Side-chain substitutions in a nanobody designed against a Vibrio KfrA protein

The target was a KfrA N-terminal DNA-binding domain-containing protein from Vibrio.

Target sequence: MKTAKPTAEQRLHEALNRLINGEPTKVKSKGQLTLNKINKEAGLGHSYIHKFPRLIEEATPIIEKYNQDRKLLLNNYLNIKEVELSELEKLRIEVNRERDLKDKYRNQKEDLEIKLKKLESLNNTLMYRVFELQNDINSSVTYMLENKV

Starting nanobody, numbered sequentially rather than by an antibody scheme: QVQLVETGGGLVQTGGSLRLSCKASGRTSILKDVGWFRQAPGKERDFVAKIVLDVDSTTYADSVKGRFTISRDNASNMVYLLMNNLKPEDTAVYYCAAARQYSLLPEGTELWDYWGQGTQVTVSS

Binding was never measured, and every structure and outcome described here is a computed prediction.

The first design carried L104I in CDR3, which, per the model, probably left recognition of the target intact. The original leucine lay against target residues H13, L16, L55, E58 and A59, and isoleucine reached the same five. The binder's neighboring L105 also picked up a contact with target H13. Leucine and isoleucine have the same volume and differ in where they branch, so this partly hydrophobic site appeared to accept either shape. The starting sequence remained the parent, the best design so far and the basis for the next.

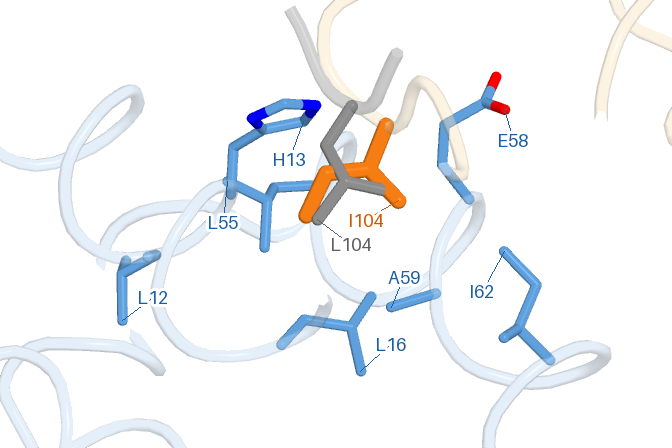
L104I among target residues including H13, L16, L55, E58 and A59, with the old side chain in gray, the new one in orange and the target's residues in blue. The close-ups each come from a single predicted structure, whose polar contacts are dashed; a bond that most other predictions lack is treated as absent in the text.

Binding was next modelled for D54Y in CDR2, and the substitution helped. Aspartate had rested against target K65 alone. Tyrosine kept that contact, extended it to target Y66 and formed a hydrogen bond with target D69. Elsewhere in the binder, V52 met target I62 and Q101 gained a hydrogen bond to target H13. Tyrosine probably suited this spot because its ring can cover a lysine chain and another aromatic residue while its hydroxyl donates to a carboxylate. The D54Y design became the parent.

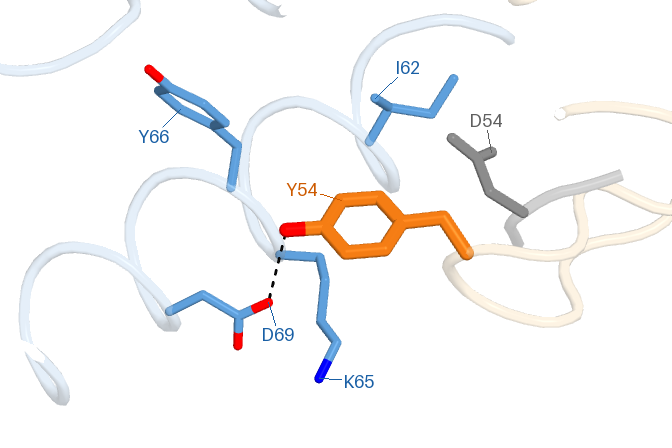
D54Y beside target residues I62, K65, Y66 and D69.

Bearing the Y102N substitution in CDR3, the binder was predicted to bind the target much less strongly. In the parent, Y102 made backbone hydrogen bonds to target H13 and N17 and lay against N17, I20 and I62. The variant could not be placed on the target reliably, so its contacts were unknown. Asparagine is small and polar, and the loss of a flat ring beside the target's isoleucines was a plausible cause. The parent was kept.

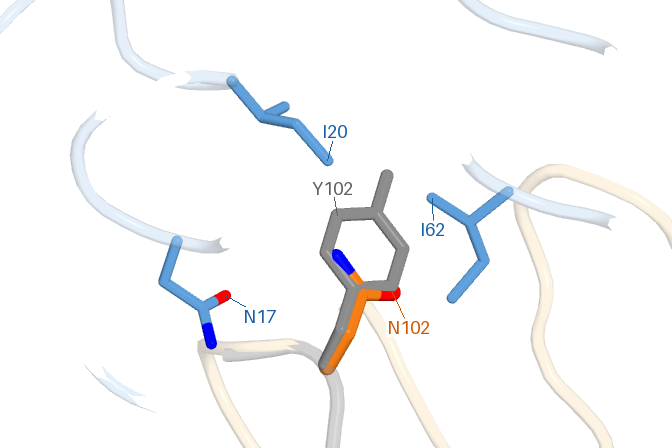
Y102N laid onto the parent's pose, with target residues N17, I20 and I62.

With Q101N and G108L together in CDR3, the computed affinity for the target increased. The shorter asparagine at 101 still touched target N17 but gave up the hydrogen bond to H13. Glycine at 108 had made no consistent contact, whereas leucine settled against target Q10. The salt bridge between binder E107 and target R54 disappeared. The added nonpolar surface may have outweighed the two lost polar interactions, but the substitutions were not tried separately and neither could be credited alone. Both were carried into the new parent.

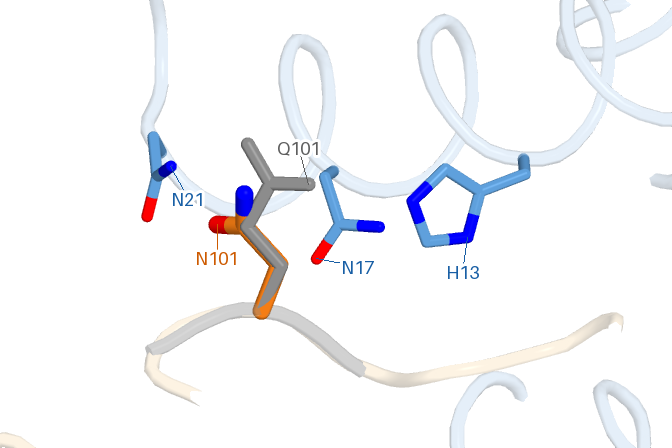
Q101N near target residues H13, N17 and N21.

According to the model, S103V in CDR3 probably enhanced recognition of the target. Serine had only grazed target H13, and valine made similarly faint contact with H13 and E58. The binder's Y102 stopped packing against target N17, although its backbone hydrogen bond remained. These contacts did not explain the gain. A β-branched residue restricts the backbone and might have steadied the loop, but that was conjecture. This design became the parent, now holding D54Y, Q101N, S103V and G108L.

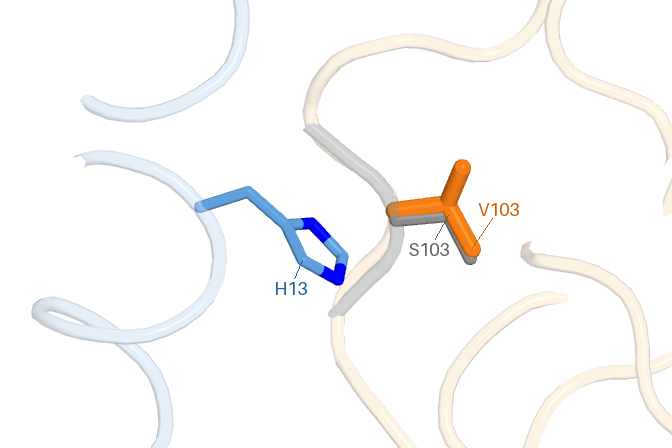
S103V next to target residue H13.

The CDR2 pair K50R and S57A was evaluated next, and it hurt predicted binding. Arginine preserved the lysine's salt bridge with target E58, and alanine touched target P61 as serine had. The binder nevertheless shifted on the target. The bulkier arginine may have needed a different approach to E58, but the contacts gave no clear cause, and the effect could not be assigned to either substitution. Neither was retained.

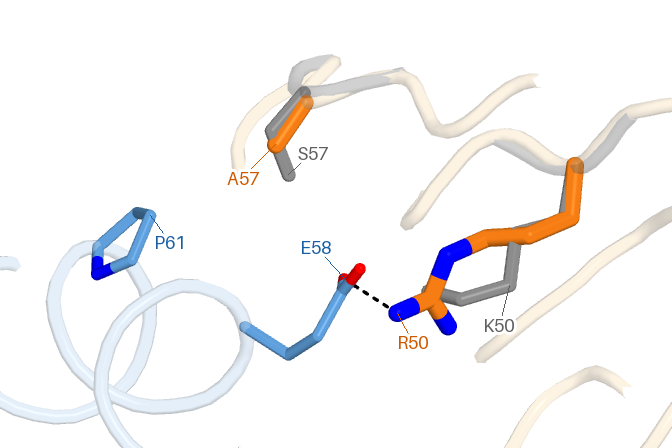
K50R and S57A with target residues E58 and P61, the old binder laid onto the new pose.

Carrying Y102V and L104F, the binder was expected to bind far less strongly. Valine at 102 kept the backbone hydrogen bonds to target H13 and N17 and the contact with I62, but no longer reached I20. Phenylalanine at 104 kept the backbone hydrogen bond to H13 that leucine made in this parent, while trading target L55 for I62. As the complex rearranged, binder K32 formed a hydrogen bond to target N21, binder Y54 and V55 met target I62, and binder S57 left target P61. The new contacts evidently did not compensate for what may have been too little side chain at 102, too much at 104, or both. The parent was unchanged.

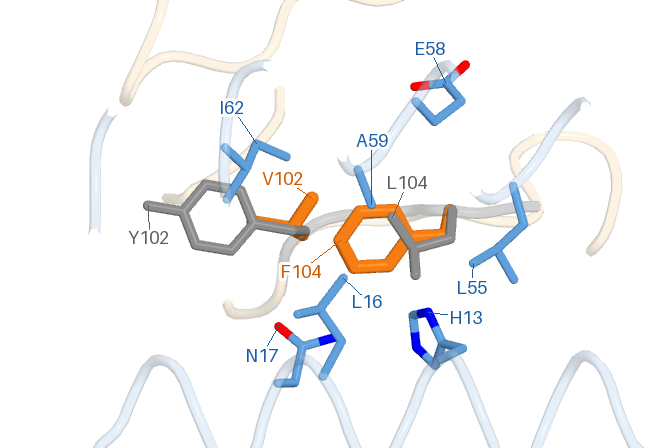
L104F and Y102V with target residues H13, L16, N17, L55, E58, A59 and I62.

For the variant combining S57F and L104Y, predicted affinity decreased sharply. Phenylalanine at 57 lay against target E57 and E58 instead of P61. Tyrosine at 104 held only target H13, losing L16, L55, E58 and A59, which suggested that its large, polar-tipped ring did not fit where leucine had. The binder moved, its T59 lost the hydrogen bond and packing with target E58, and its L108 left target Q10. Binder D33 also came close to the like charge of E58. Added contacts from binder V55 to target I62 and from Y102 to N17 did not offset this disruption, and the pair was discarded.

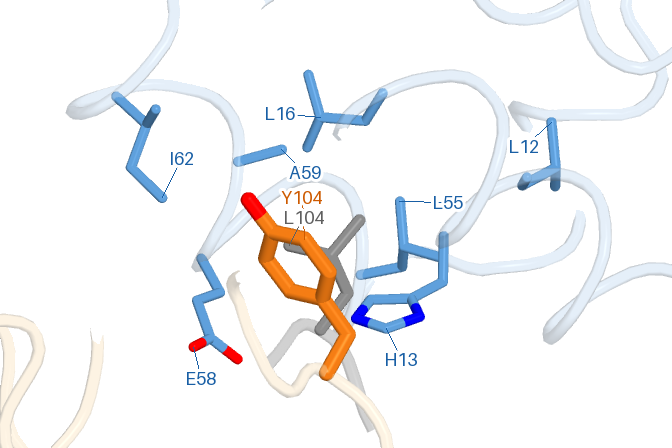
L104Y with target residues including H13, L16, L55, E58 and A59.

Per the model, Y54I together with L104F probably impaired recognition severely. Isoleucine at 54 touched only target K65, giving up Y66 and the hydrogen bond to D69. Phenylalanine at 104 again exchanged target L55 for I62, and here it also lost the backbone hydrogen bond to H13. Binder L105 reached target L55, while binder V55 lost target P61. Both substitutions removed interactions present in the parent, so either could have contributed. Neither was carried forward.

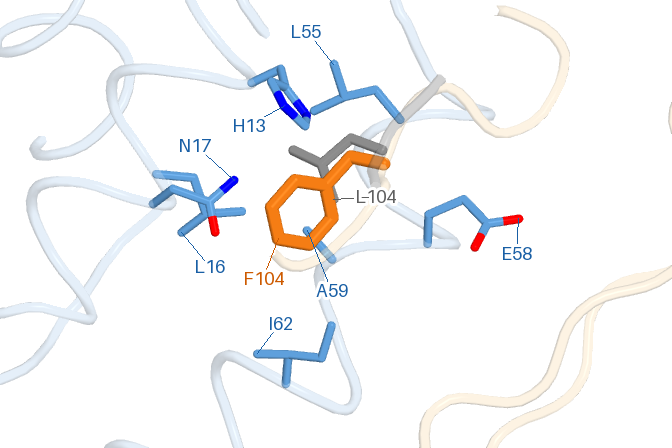
L104F with target residues including H13, L16, L55, E58 and I62.

Binding was computed for L105Y in CDR3, which hurt it greatly. Leucine had rested on target E9 and Q10. Tyrosine formed a hydrogen bond to E9 and lay against E9 and L55, leaving Q10. The binder was displaced, and although its E107 regained the salt bridge with target R54, its L104 lost the backbone hydrogen bond to H13 and its L108 lost Q10. The larger ring probably disturbed the seating of the loop, at a cost the new polar interactions did not repay. The parent kept L105.

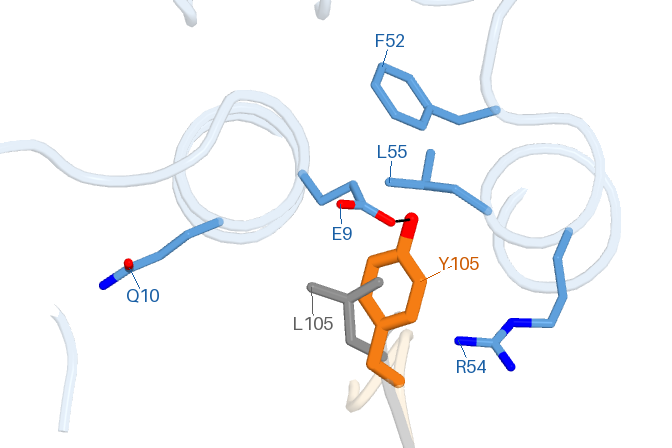
L105Y with target residues E9, Q10, F52, R54 and L55.

With the Y102H substitution, the binder was predicted to bind with roughly unchanged strength. Histidine retained the backbone hydrogen bonds to target H13 and N17 and the contact with I62, but did not reach I20. The binder's position changed, and its K32 formed a hydrogen bond to target N21. Contact with I20 was thus apparently dispensable, at least in this arrangement. Since histidine was tolerated and asparagine was not, a flat aromatic ring seemed to be the important feature. With no clear gain, the parent stayed.

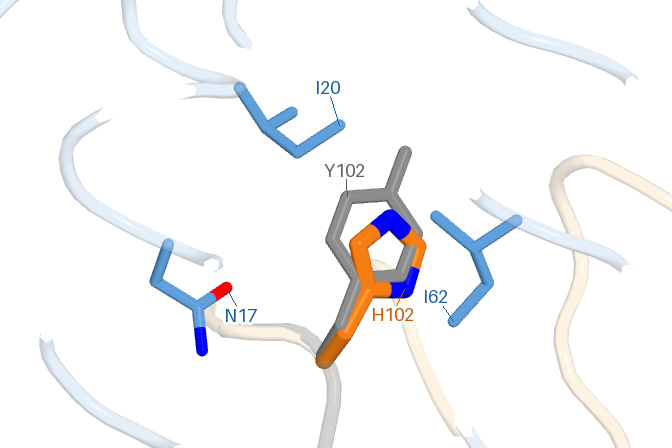
Y102H with target residues N17, I20 and I62, the old binder laid onto the new pose.

The S57G variant's modelled affinity was essentially maintained. Serine had touched target P61, and glycine, lacking a side chain, made no lasting contact. This part of CDR2 therefore seemed to contribute little through its side chain. That made K50R the likelier cause of the earlier decline with K50R and S57A, though it did not prove it. Serine remained in the parent.

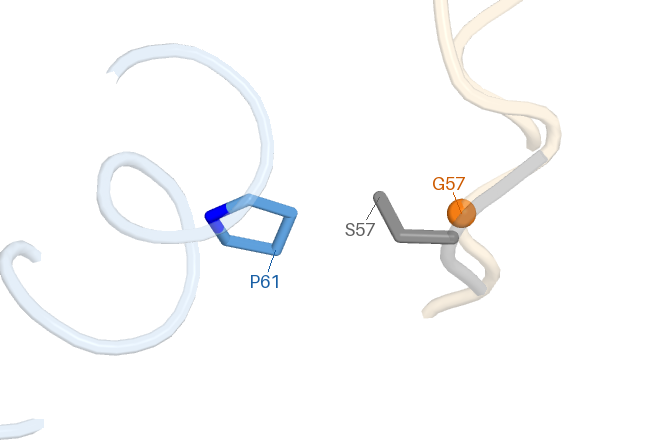
S57G beside target residue P61.

The model indicated that N101Y with L104F probably impaired recognition to a large degree. Tyrosine at 101 touched target N17, as asparagine had. Phenylalanine at 104 kept all five of leucine's packing partners and added target I62, but lost the backbone hydrogen bond to H13. Binder V55 gained target I62 and binder E107 paired with target R54, while binder L108 left target Q10. Touching more residues did not mean a better predicted fit. Phenylalanine at 104 had now appeared in three much weaker designs, which implicated its bulk, although it always had a companion substitution. The parent was retained.

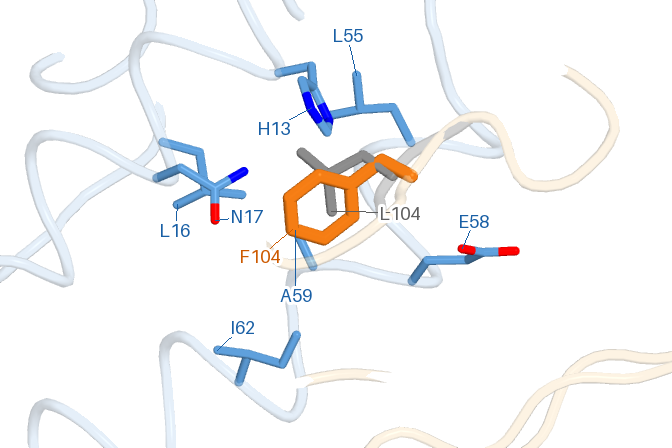
L104F with target residues including H13, L16, N17, L55 and I62.

Binding was then predicted for V55K in CDR2, and the substitution hurt it badly. Valine had nestled against target P61 and K65. No dependable arrangement of the complex emerged with lysine. A long, positively charged side chain would be expected to fit poorly against the proline ring and to repel the target's K65, though the modelled structure could not confirm this. Valine was kept.

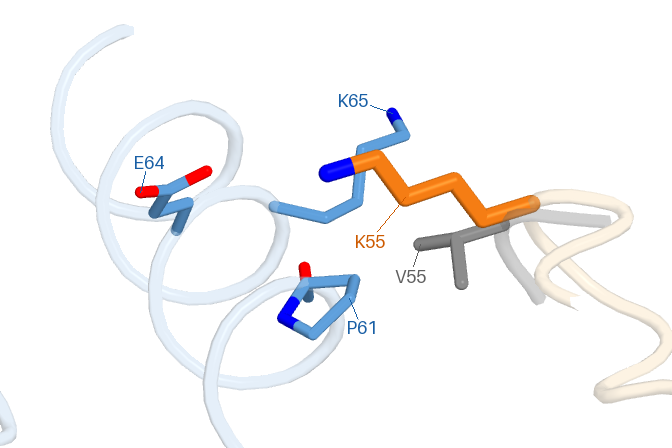
V55K laid onto the parent's pose, with target residues P61, E64 and K65.

Bearing S57D and Y102S, the binder was expected to bind much less strongly. In the parent, these positions had touched target P61 and the I20 and I62 pair, respectively, but the variant's placement was too uncertain to read contacts from. Serine removed the ring at 102, as asparagine had, which could have been enough. Aspartate at 57 may also have been repelled by nearby target glutamates. The pair was not adopted.

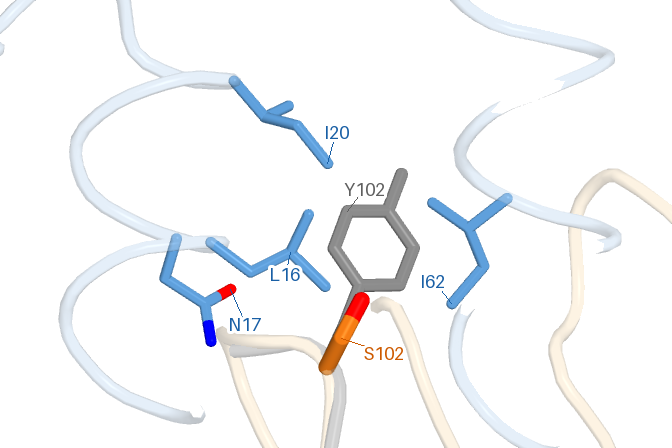
Y102S laid onto the parent's pose, with target residues L16, N17, I20 and I62.

With Y54F and Y102L, computed affinity decreased steeply. This variant, too, lacked a trustworthy position on the target. Phenylalanine at 54 had no hydroxyl for the hydrogen bond to target D69, and leucine at 102 offered target I20 and I62 a hydrophobic side chain but no ring. The result was consistent with an aromatic preference at 102, but the two effects could not be separated. The parent again stood.

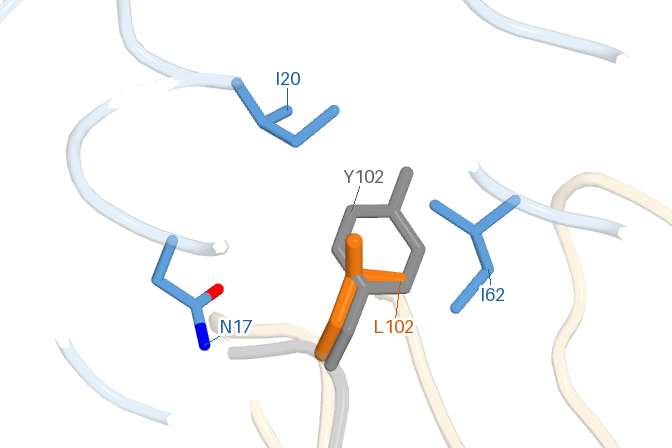
Y102L with target residues N17, I20 and I62.

The best design overall was thus the one carrying D54Y, Q101N, S103V and G108L. Its predicted binding was far better than that of the starting nanobody, although its interface was modelled with only moderate confidence and left the binder's framework K65 near the like charge of target R54.

Final sequence: QVQLVETGGGLVQTGGSLRLSCKASGRTSILKDVGWFRQAPGKERDFVAKIVLYVDSTTYADSVKGRFTISRDNASNMVYLLMNNLKPEDTAVYYCAAARNYVLLPELTELWDYWGQGTQVTVSS

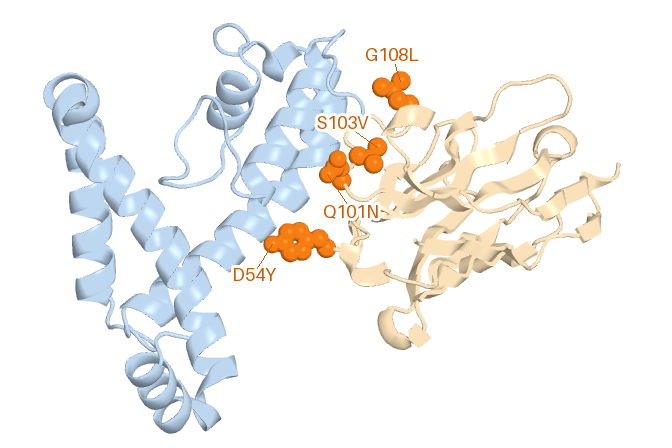
The whole final complex, with the target in pale blue, the binder in pale orange and the side chains that differ from the start as orange spheres.

On this helical target surface, the predictions favored an interface shared between CDR3 and CDR2. In CDR3, they favored an aromatic ring at 102, tyrosine or histidine, lying against target I62 with backbone hydrogen bonds to H13 and N17. They favored leucine or isoleucine at 104, among target H13, L16, L55, E58 and A59, and leucine at 105, against target E9 and Q10. Valine at 103 helped for unclear reasons, and asparagine at 101 with leucine at 108 helped as a pair. In CDR2, the preferred residues were tyrosine at 54, spanning target K65, Y66 and D69, and the compact, nonpolar valine at 55, against target P61 and K65. Binder K50 and T59 supplied polar partners for target E58, while position 57 could do without a side chain.

The predictions argued most directly against asparagine at 102, tyrosine at 105 and lysine at 55. On evidence from paired substitutions only, they also discouraged other nonaromatic residues at 102, aromatic rings at 104, replacement of the tyrosine at 54 and arginine at 50.